# Minibinder substitutions against a Bacillota CRM domain-containing protein

A helical leucine, ringed by charged and polar neighbours, marked the binding site on the target, a CRM domain-containing protein from Bacillota. An 84-residue minibinder faced this site with its first and third helices. All complexes were modelled, and the binding outcomes were predicted from them rather than measured.

Target sequence: MLTSKQKKYLKSEAHALKPIFQVGKDGVGMKQANSINDALKAKELIKVKLLDTCPQTVNEAALEISRLTKAEVVHIIGHTIILYKASEKGIYQI

Starting binder: SEQVDALIDQAADHQNAGLDAMNAARTARTLRRVRRRVRRDHRDFMRQAALLGPDADLRQSNEFYQALLKKLTKSVRRAERAEQ

Predicted starting complex, target first:
């Protein structure tokens, strides 16, 4: 589980990233979680953006992603969720 | 501040444990037990957060607790209906 110091490091690393996944009117369900998990396996650190049509609040979406993917929520800013999940690639110094 | 960071880390630990326990639970009784623990952890968090004053990250931790408790309540009611 990530400490506040590790989250600060990952937040800094995430600064230059653009959201690579958008959540719209269907919200976060199993289909979205599977796609998010695939992206995490490839990149370990990603941004997910909630579109205005999403029926979940950003906190509800983050909870559901964490529940379904086991990803750690690094930071939430506005409608963007920064997620981390370690893989064998070891891209970040955790 | 270090005190804020420590409380955020503690909240994250408790929230993750609550999520894991909710995912593992198979009965309404077990889900109610998880909800009681998360409610207690949330109250303890709120008491400590009040001593530290307003902080955006503490507010975020509180909002995450609220979302978790809402999900737990829905899960309990679903399990209770299934067990009638």
């Amino acid at each position: 589980m990530l400490t506040s110091k590790q989250k600060k490091y990952l937040k800094s690393e995430a600064h230059a990233l653009k959201p690579i996944f958008q959540v719209g009117k269907d919200g976060v369900g199993m289909k979205q979680a599977n796609s998010i998990n695939d992206a995490l396996k490839a990149k370990e650190l990603i941004k997910v953006k909630l579109l205005d049509t999403c029926p979940q609040t950003v906190n509800e979406a983050a909870l559901e992603i964490s529940r379904l993917t086991k990803a750690e929520v690094v930071h939430i800013i506005g409608h963007t969720i920064i997620l981390y999940k370690a893989s064998e690639k070891g891209i970040y110094q955790i | 501040s270090e005190q804020v960071d420590a409380l955020i880390d503690q909240a994250a630990d408790h929230q993750n444990a609550g999520l894991d326990a909710m995912n593992a639970a198979r009965t309404a009784r077990t889900l109610r037990r998880v909800r009681r623990r998360v409610r207690r952890d949330h109250r303890d968090f709120m008491r400590q957060a009040a001593l530290l004053g307003p902080d955006a990250d503490l507010r975020q931790s509180n909002e995450f607790y609220q979302a978790l408790l809402k999900k737990l309540t829905k899960s309990v009611r679903r399990a209770e209906r299934a067990e009638q």

Binder helix 1 ran from the target's N-terminal residues to its Leu63 and Arg67, while helix 3 lay along the target helix bearing Asn59 through Arg67. Each candidate was made from the running best, initially the starting binder, and compared with it.

## Asp5Tyr

Per the model, Asp5Tyr probably impaired recognition of the target severely. In helix 1, Asp5 had formed a salt bridge with target Lys8 and a backbone hydrogen bond with target Ser4. The candidate could not be placed reliably, plausibly because a bulky, neutral ring had replaced the charge partner of Lys8.

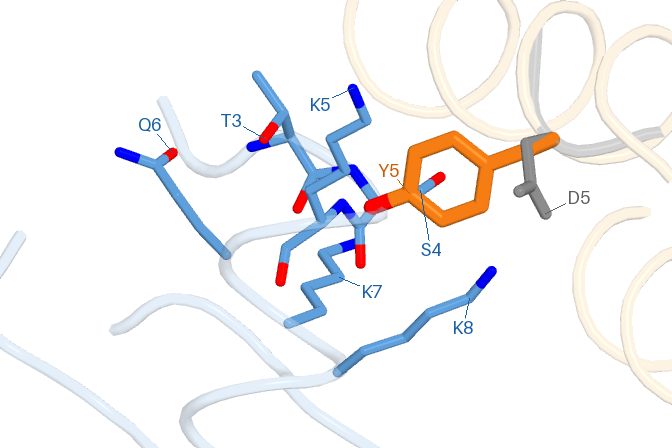
Asp5Tyr overlaid on the earlier pose near target Ser4 and Lys8, with the old side chain gray, the new one orange and target residues blue. Dashes in these pictures mark polar contacts in a single prediction; the text counts only contacts that most of the models share.

## Asp5Arg, Ala12Gln and Ala67Glu

For Asp5Arg with Ala12Gln and Ala67Glu, the predicted verdict was a greatly impaired binder, with no dependable pose. Ala12 had grazed target Met1 and Lys7, and Ala67 in helix 3 had rested on target Asn59. Repulsion between Arg5 and target Lys8, or crowding at either alanine site, could have been responsible.

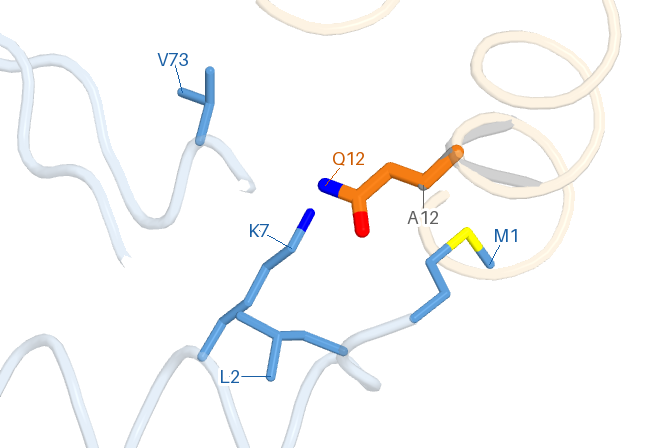
Ala12Gln overlaid on the earlier pose near target Met1, Lys7 and Val73.

## Ile8Arg

The modelled interaction of the Ile8Arg candidate lost much strength against the running best. Ile8 in helix 1 had only brushed target Ser4, and the candidate's placement was uncertain, so the contacts did not explain so large a loss.

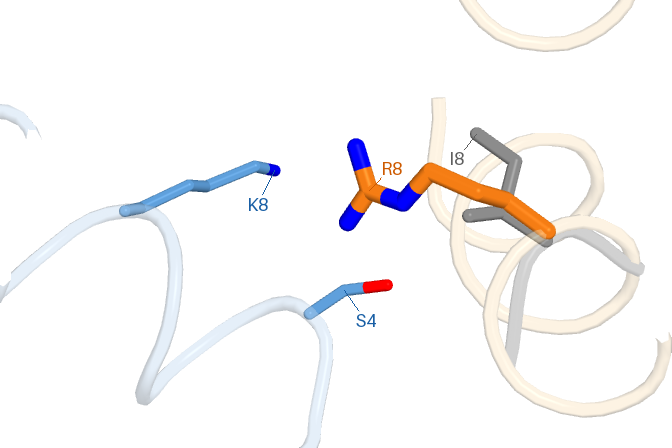
Ile8Arg overlaid on the earlier pose near target Ser4 and Lys8.

## Ala67Trp

The Ala67Trp candidate was expected to lose much of its affinity. No convincing complex emerged, suggesting that the space where alanine had met target Asn59 could not hold an indole ring.

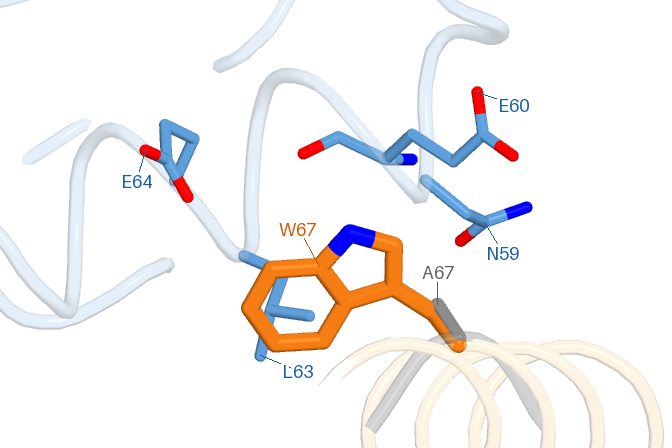
Ala67Trp overlaid on the earlier pose near target Asn59, Glu60 and Leu63.

## Asp5Glu, Asp13Trp and Phe64Ile

Together, Asp5Glu, Asp13Trp and Phe64Ile were predicted to impair binding severely, leaving the pose unresolved. Asp13 had lain against target Met1, and Phe64 in helix 3 had covered target Ala62 and Leu63. Glutamate preserved the charge at position 5, but its extra length, the added tryptophan and the missing phenyl ring all remained possible causes.

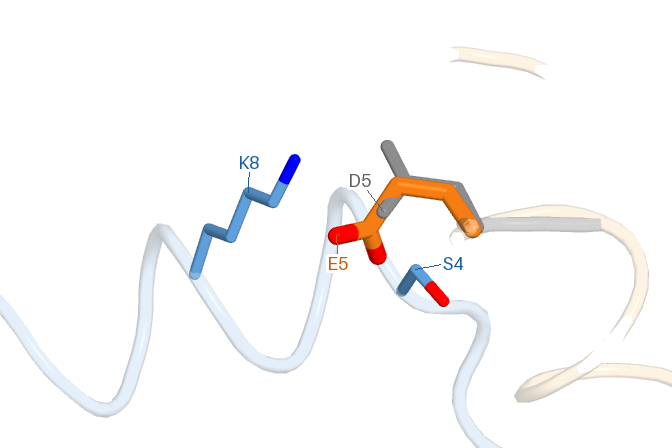
Asp5Glu overlaid on the earlier pose near target Ser4 and Lys8.

## Ala67Lys

Per the model, Ala67Lys probably weakened recognition greatly. Although target Glu60 offered an opposite charge nearby, no reliable pose resulted. Together with the tryptophan result, this suggested that the position facing target Asn59 needed a small side chain.

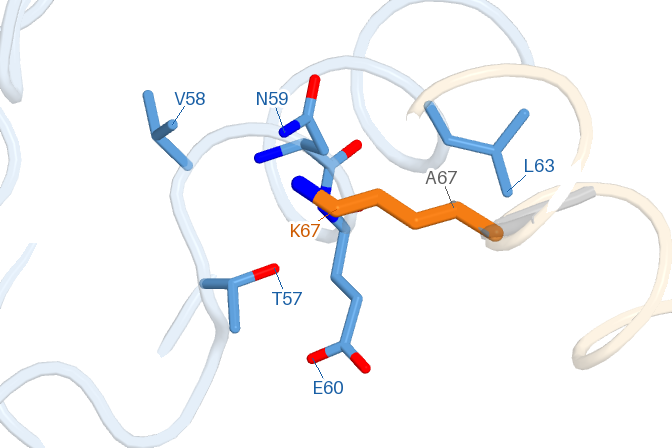
Ala67Lys overlaid on the earlier pose near target Asn59 and Glu60.

## Glu63Leu

For Glu63Leu, the computed verdict was a greatly improved binder, and it became the running best. Glu63 in helix 3 had hydrogen-bonded to target Asn59, which the leucine only skimmed. The contacts did not account for the gain, though removing a negative charge near target Glu60 may have helped.

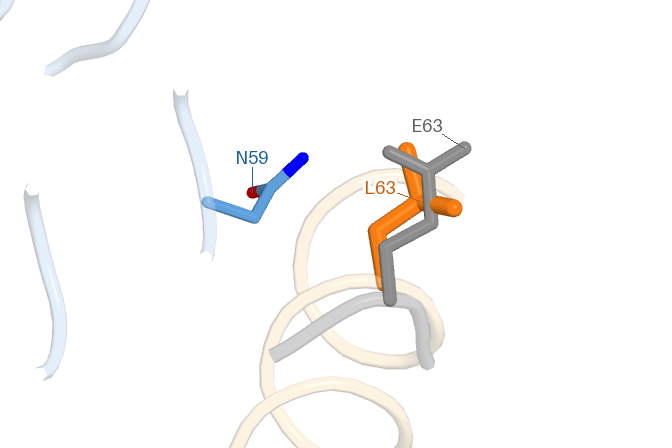
Glu63Leu beside target Asn59.

## Ala12Leu

The predicted interaction of the Ala12Leu candidate was far weaker than that of the running best. Ala12 had sat against target Met1, whereas leucine met target Val73 in a shifted pose. Binder Asp9 and Asp13 gained salt bridges to target Lys11 and Lys7, respectively, but Asp5 lost its hold on target Ser4 and Lys8. The larger side chain apparently did not fit the original arrangement.

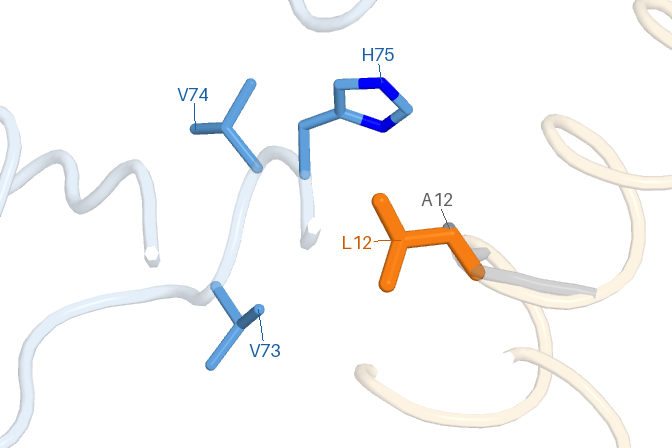
Ala12Leu near target Val73 and His75, with the old binder overlaid on the new pose.

## Asp13Thr, Leu19Thr and Met22Gln

The candidate carrying Asp13Thr, Leu19Thr and Met22Gln was expected to lose affinity sharply, and its position was undetermined. Along helix 1, Asp13 had contacted target Met1, Leu19 had covered target Leu63 and Arg67, and Met22 had just reached that arginine. Lost hydrophobic packing at position 19 was a plausible cause, but was not tested alone.

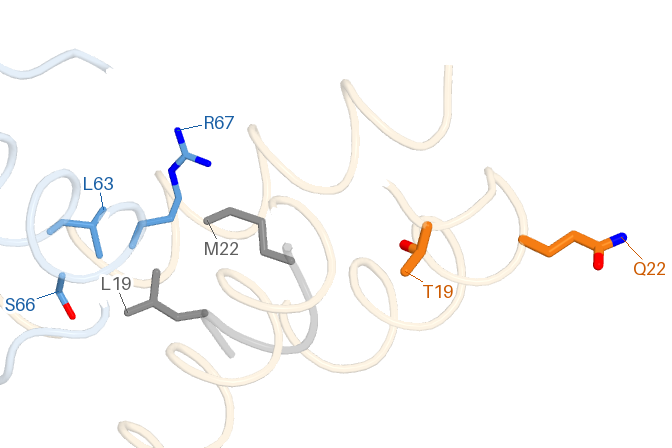
Leu19Thr and Met22Gln overlaid on the earlier pose near target Leu63, Ser66 and Arg67.

## Lys71His

Lys71His probably impaired binding severely, according to the model. Lys71 in helix 3 had lain across target Leu63 and Arg67 and formed a salt bridge with target Glu64. The shorter, mostly neutral histidine kept only the leucine contact. Binder Asn23 and Ala67 also lost their packing on target Arg67 and Glu60, respectively.

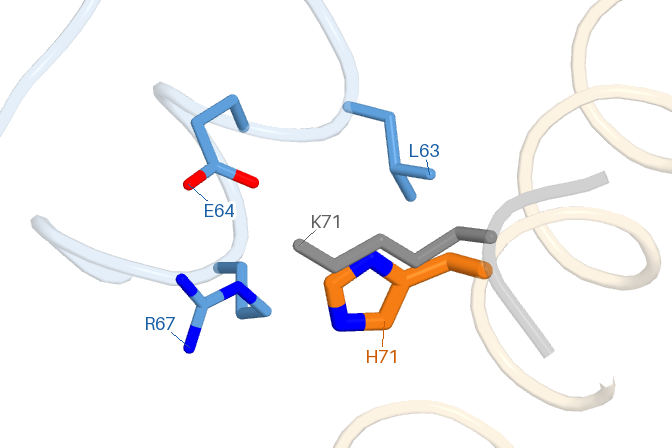
Lys71His beside target Leu63, Glu64 and Arg67.

## Asn16Arg

Per the model, Asn16Arg probably enhanced recognition greatly, and it was carried forward. This helix 1 position kept its contact with target Met1 and added hydrogen bonds to the target's Ser66 side chain and the backbone of its Ser66 and Ala71. Arginine's reach and donor-rich tip likely suited the carbonyls at the end of the target helix. Binder Asn23 also gained a hydrogen bond to target Arg67.

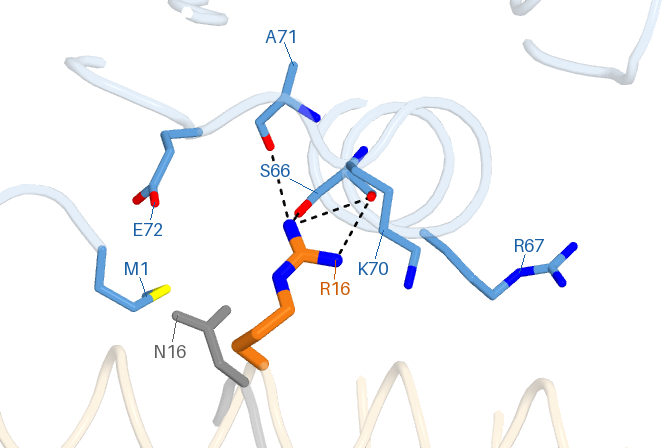
Asn16Arg beside target Met1, Ser66 and Ala71.

## Gln10Glu, Lys71Arg and Arg81Ala

For Gln10Glu with Lys71Arg and Arg81Ala, the predicted verdict was an equivalent binder, so the running best stood. Positions 10 and 81 made no lasting target contact before or after. Arg71 retained the salt bridge to target Glu64 and the packing on target Leu63, consistent with a conservative exchange.

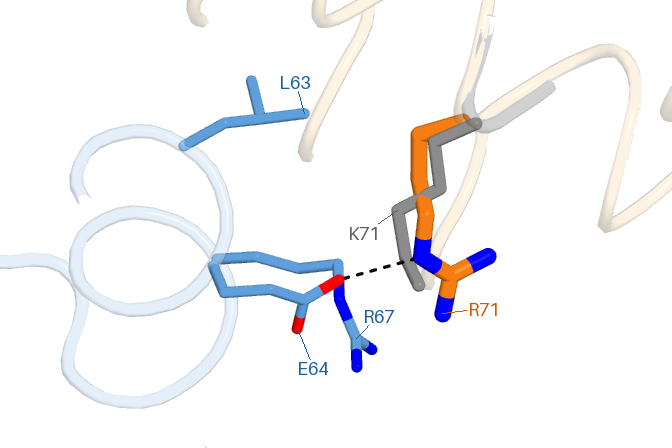
Lys71Arg beside target Leu63, Glu64 and Arg67.

## Asp5Thr

The computed interaction of the Asp5Thr candidate lost strength against the running best. Threonine gave up the salt bridge to target Lys8 and scarcely reached target Ser4, while binder Asp9 lost its packing on target Thr3. The loss was milder than with tyrosine, suggesting that both charge and size mattered here.

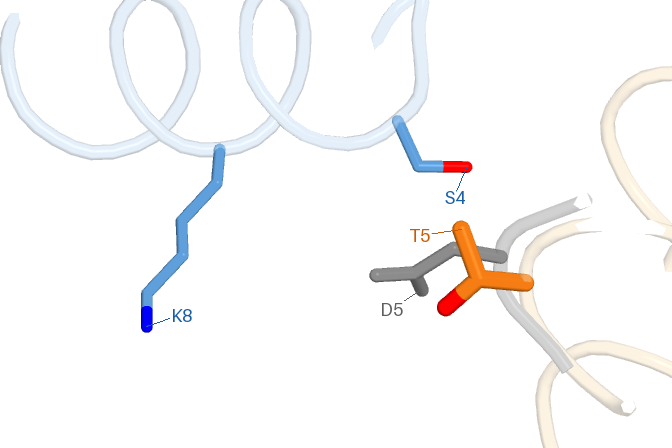
Asp5Thr beside target Ser4 and Lys8.

## Asp13Arg

The Asp13Arg candidate was expected to gain affinity and became the running best. Both side chains made only glancing contact with target Met1, so local contacts did not explain the improvement. On helix 3, binder Lys70 gained packing against target Glu60.

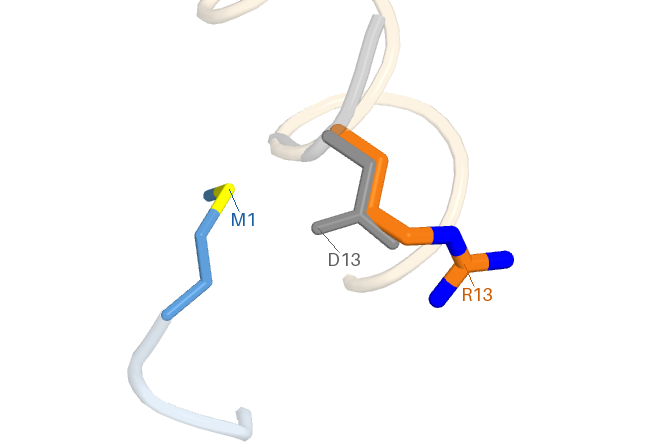
Asp13Arg beside target Met1.

## Lys71Tyr

Lys71Tyr was predicted to impair binding. Tyrosine lay against target Leu63, Glu64 and Arg67 and hydrogen-bonded to the glutamate and arginine. However, the salt bridge disappeared, and binder Arg16 lost its bond to the backbone of target Ser66. Those losses apparently outweighed the new contacts.

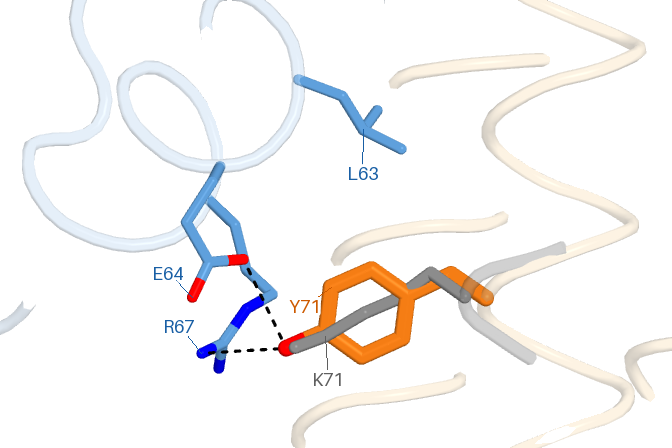
Lys71Tyr beside target Leu63, Glu64 and Arg67.

## Arg16Trp

Per the model, Arg16Trp probably damaged recognition severely, and no trustworthy pose remained. A rigid indole with a single donor presumably could not reproduce arginine's hydrogen bonds to target Ser66 and Ala71.

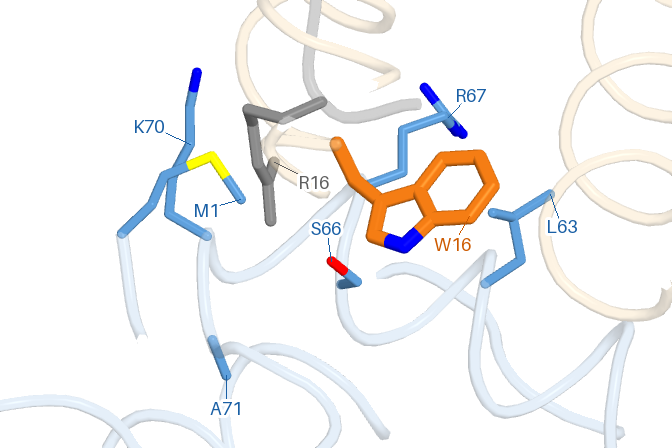
Arg16Trp overlaid on the earlier pose near target Met1, Ser66 and Ala71.

## Ile8Leu, Leu19Ile and Leu68Met

For Ile8Leu with Leu19Ile and Leu68Met, the computed verdict was an improved binder, and all three were carried forward. Leu8 settled against target Ser4, Ile19 still covered target Leu63 and Arg67, and Met68 in helix 3 still met target Leu63.

Binder Phe64 and Lys71 also gained packing on that leucine, while binder Met22, Leu63 and Phe64 lost it on target Arg67, Asn59 and Val73, respectively. A closer fit around the target's leucine may have helped, but no single substitution could be credited.

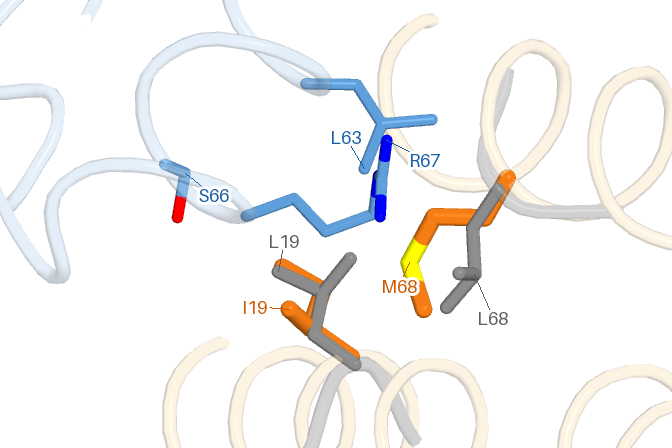
Leu19Ile and Leu68Met beside target Leu63, Ser66 and Arg67.

## Leu8His

The modelled interaction of the Leu8His candidate kept about the strength of the running best, which was retained. Histidine traded packing on target Ser4 for a hydrogen bond, and binder Asp5 and Asp9 rearranged their bonds to that serine. Either kind of contact seemed acceptable.

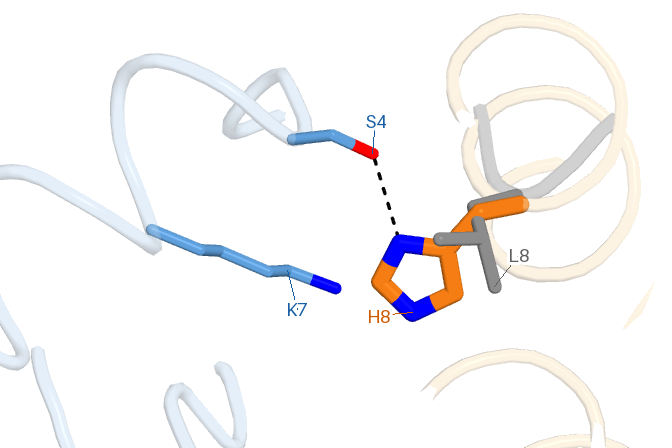
Leu8His beside target Ser4 and Lys7.

## Lys71Tyr alongside Leu8, Ile19 and Met68

In this background, Lys71Tyr made little difference to predicted binding and was not adopted. Tyrosine again gave up the salt bridge to target Glu64, rested on target Leu63 and Arg67, and hydrogen-bonded to the latter. Binder Arg16 lost its bond to the side chain of target Ser66 this time, rather than the backbone, and Ile19 gained packing on that serine. The cost of tyrosine evidently depended on its surroundings.

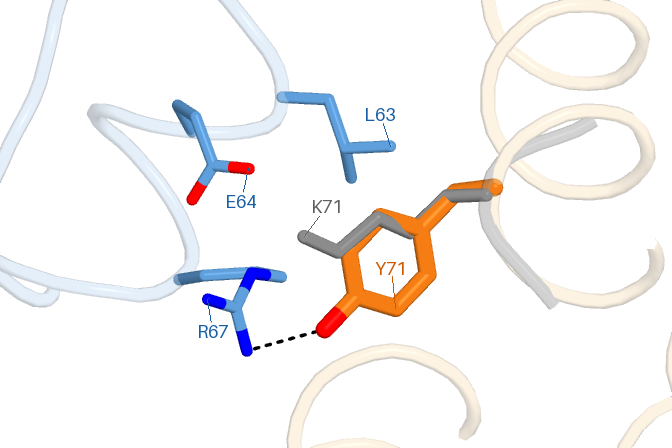
Lys71Tyr near target Leu63, Glu64 and Arg67.

## The substitutions carried forward

The best design combined Ile8Leu, Asp13Arg, Asn16Arg, Leu19Ile, Glu63Leu and Leu68Met. It was predicted to bind far better than the starting binder, with a confidently modelled interface.

Final binder: SEQVDALLDQAARHQRAGIDAMNAARTARTLRRVRRRVRRDHRDFMRQAALLGPDADLRQSNLFYQAMLKKLTKSVRRAERAEQ

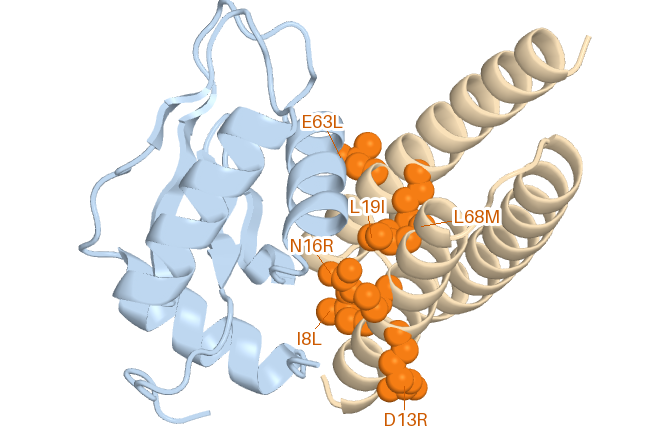
The final complex, with the target pale blue, the binder pale orange and side chains that differ from the start as orange spheres.

## What the predictions favored

On helix 1, the predictions favored Asp5 opposite target Ser4 and Lys8, and Arg16 reaching target Ser66 and Ala71. Leucine or histidine served at position 8, and arginine outperformed aspartate at 13. Binder Asp9, Asn23 and, on helix 3, Gln60 and Lys70 supplied polar contacts but were never varied.

Around target Leu63, the favored surface was hydrophobic, formed by binder Ile19, Phe64 and Met68. At its edge, Lys71 paired with target Glu64, and arginine appeared able to do the same. Binder position 63 fared much better with leucine than glutamate, despite little contact.

The predictions argued against enlarging Ala12 or Ala67, removing the acid at position 5, or placing arginine at 8, tryptophan at 16 or histidine at 71. Tyrosine at 71 was neutral at best.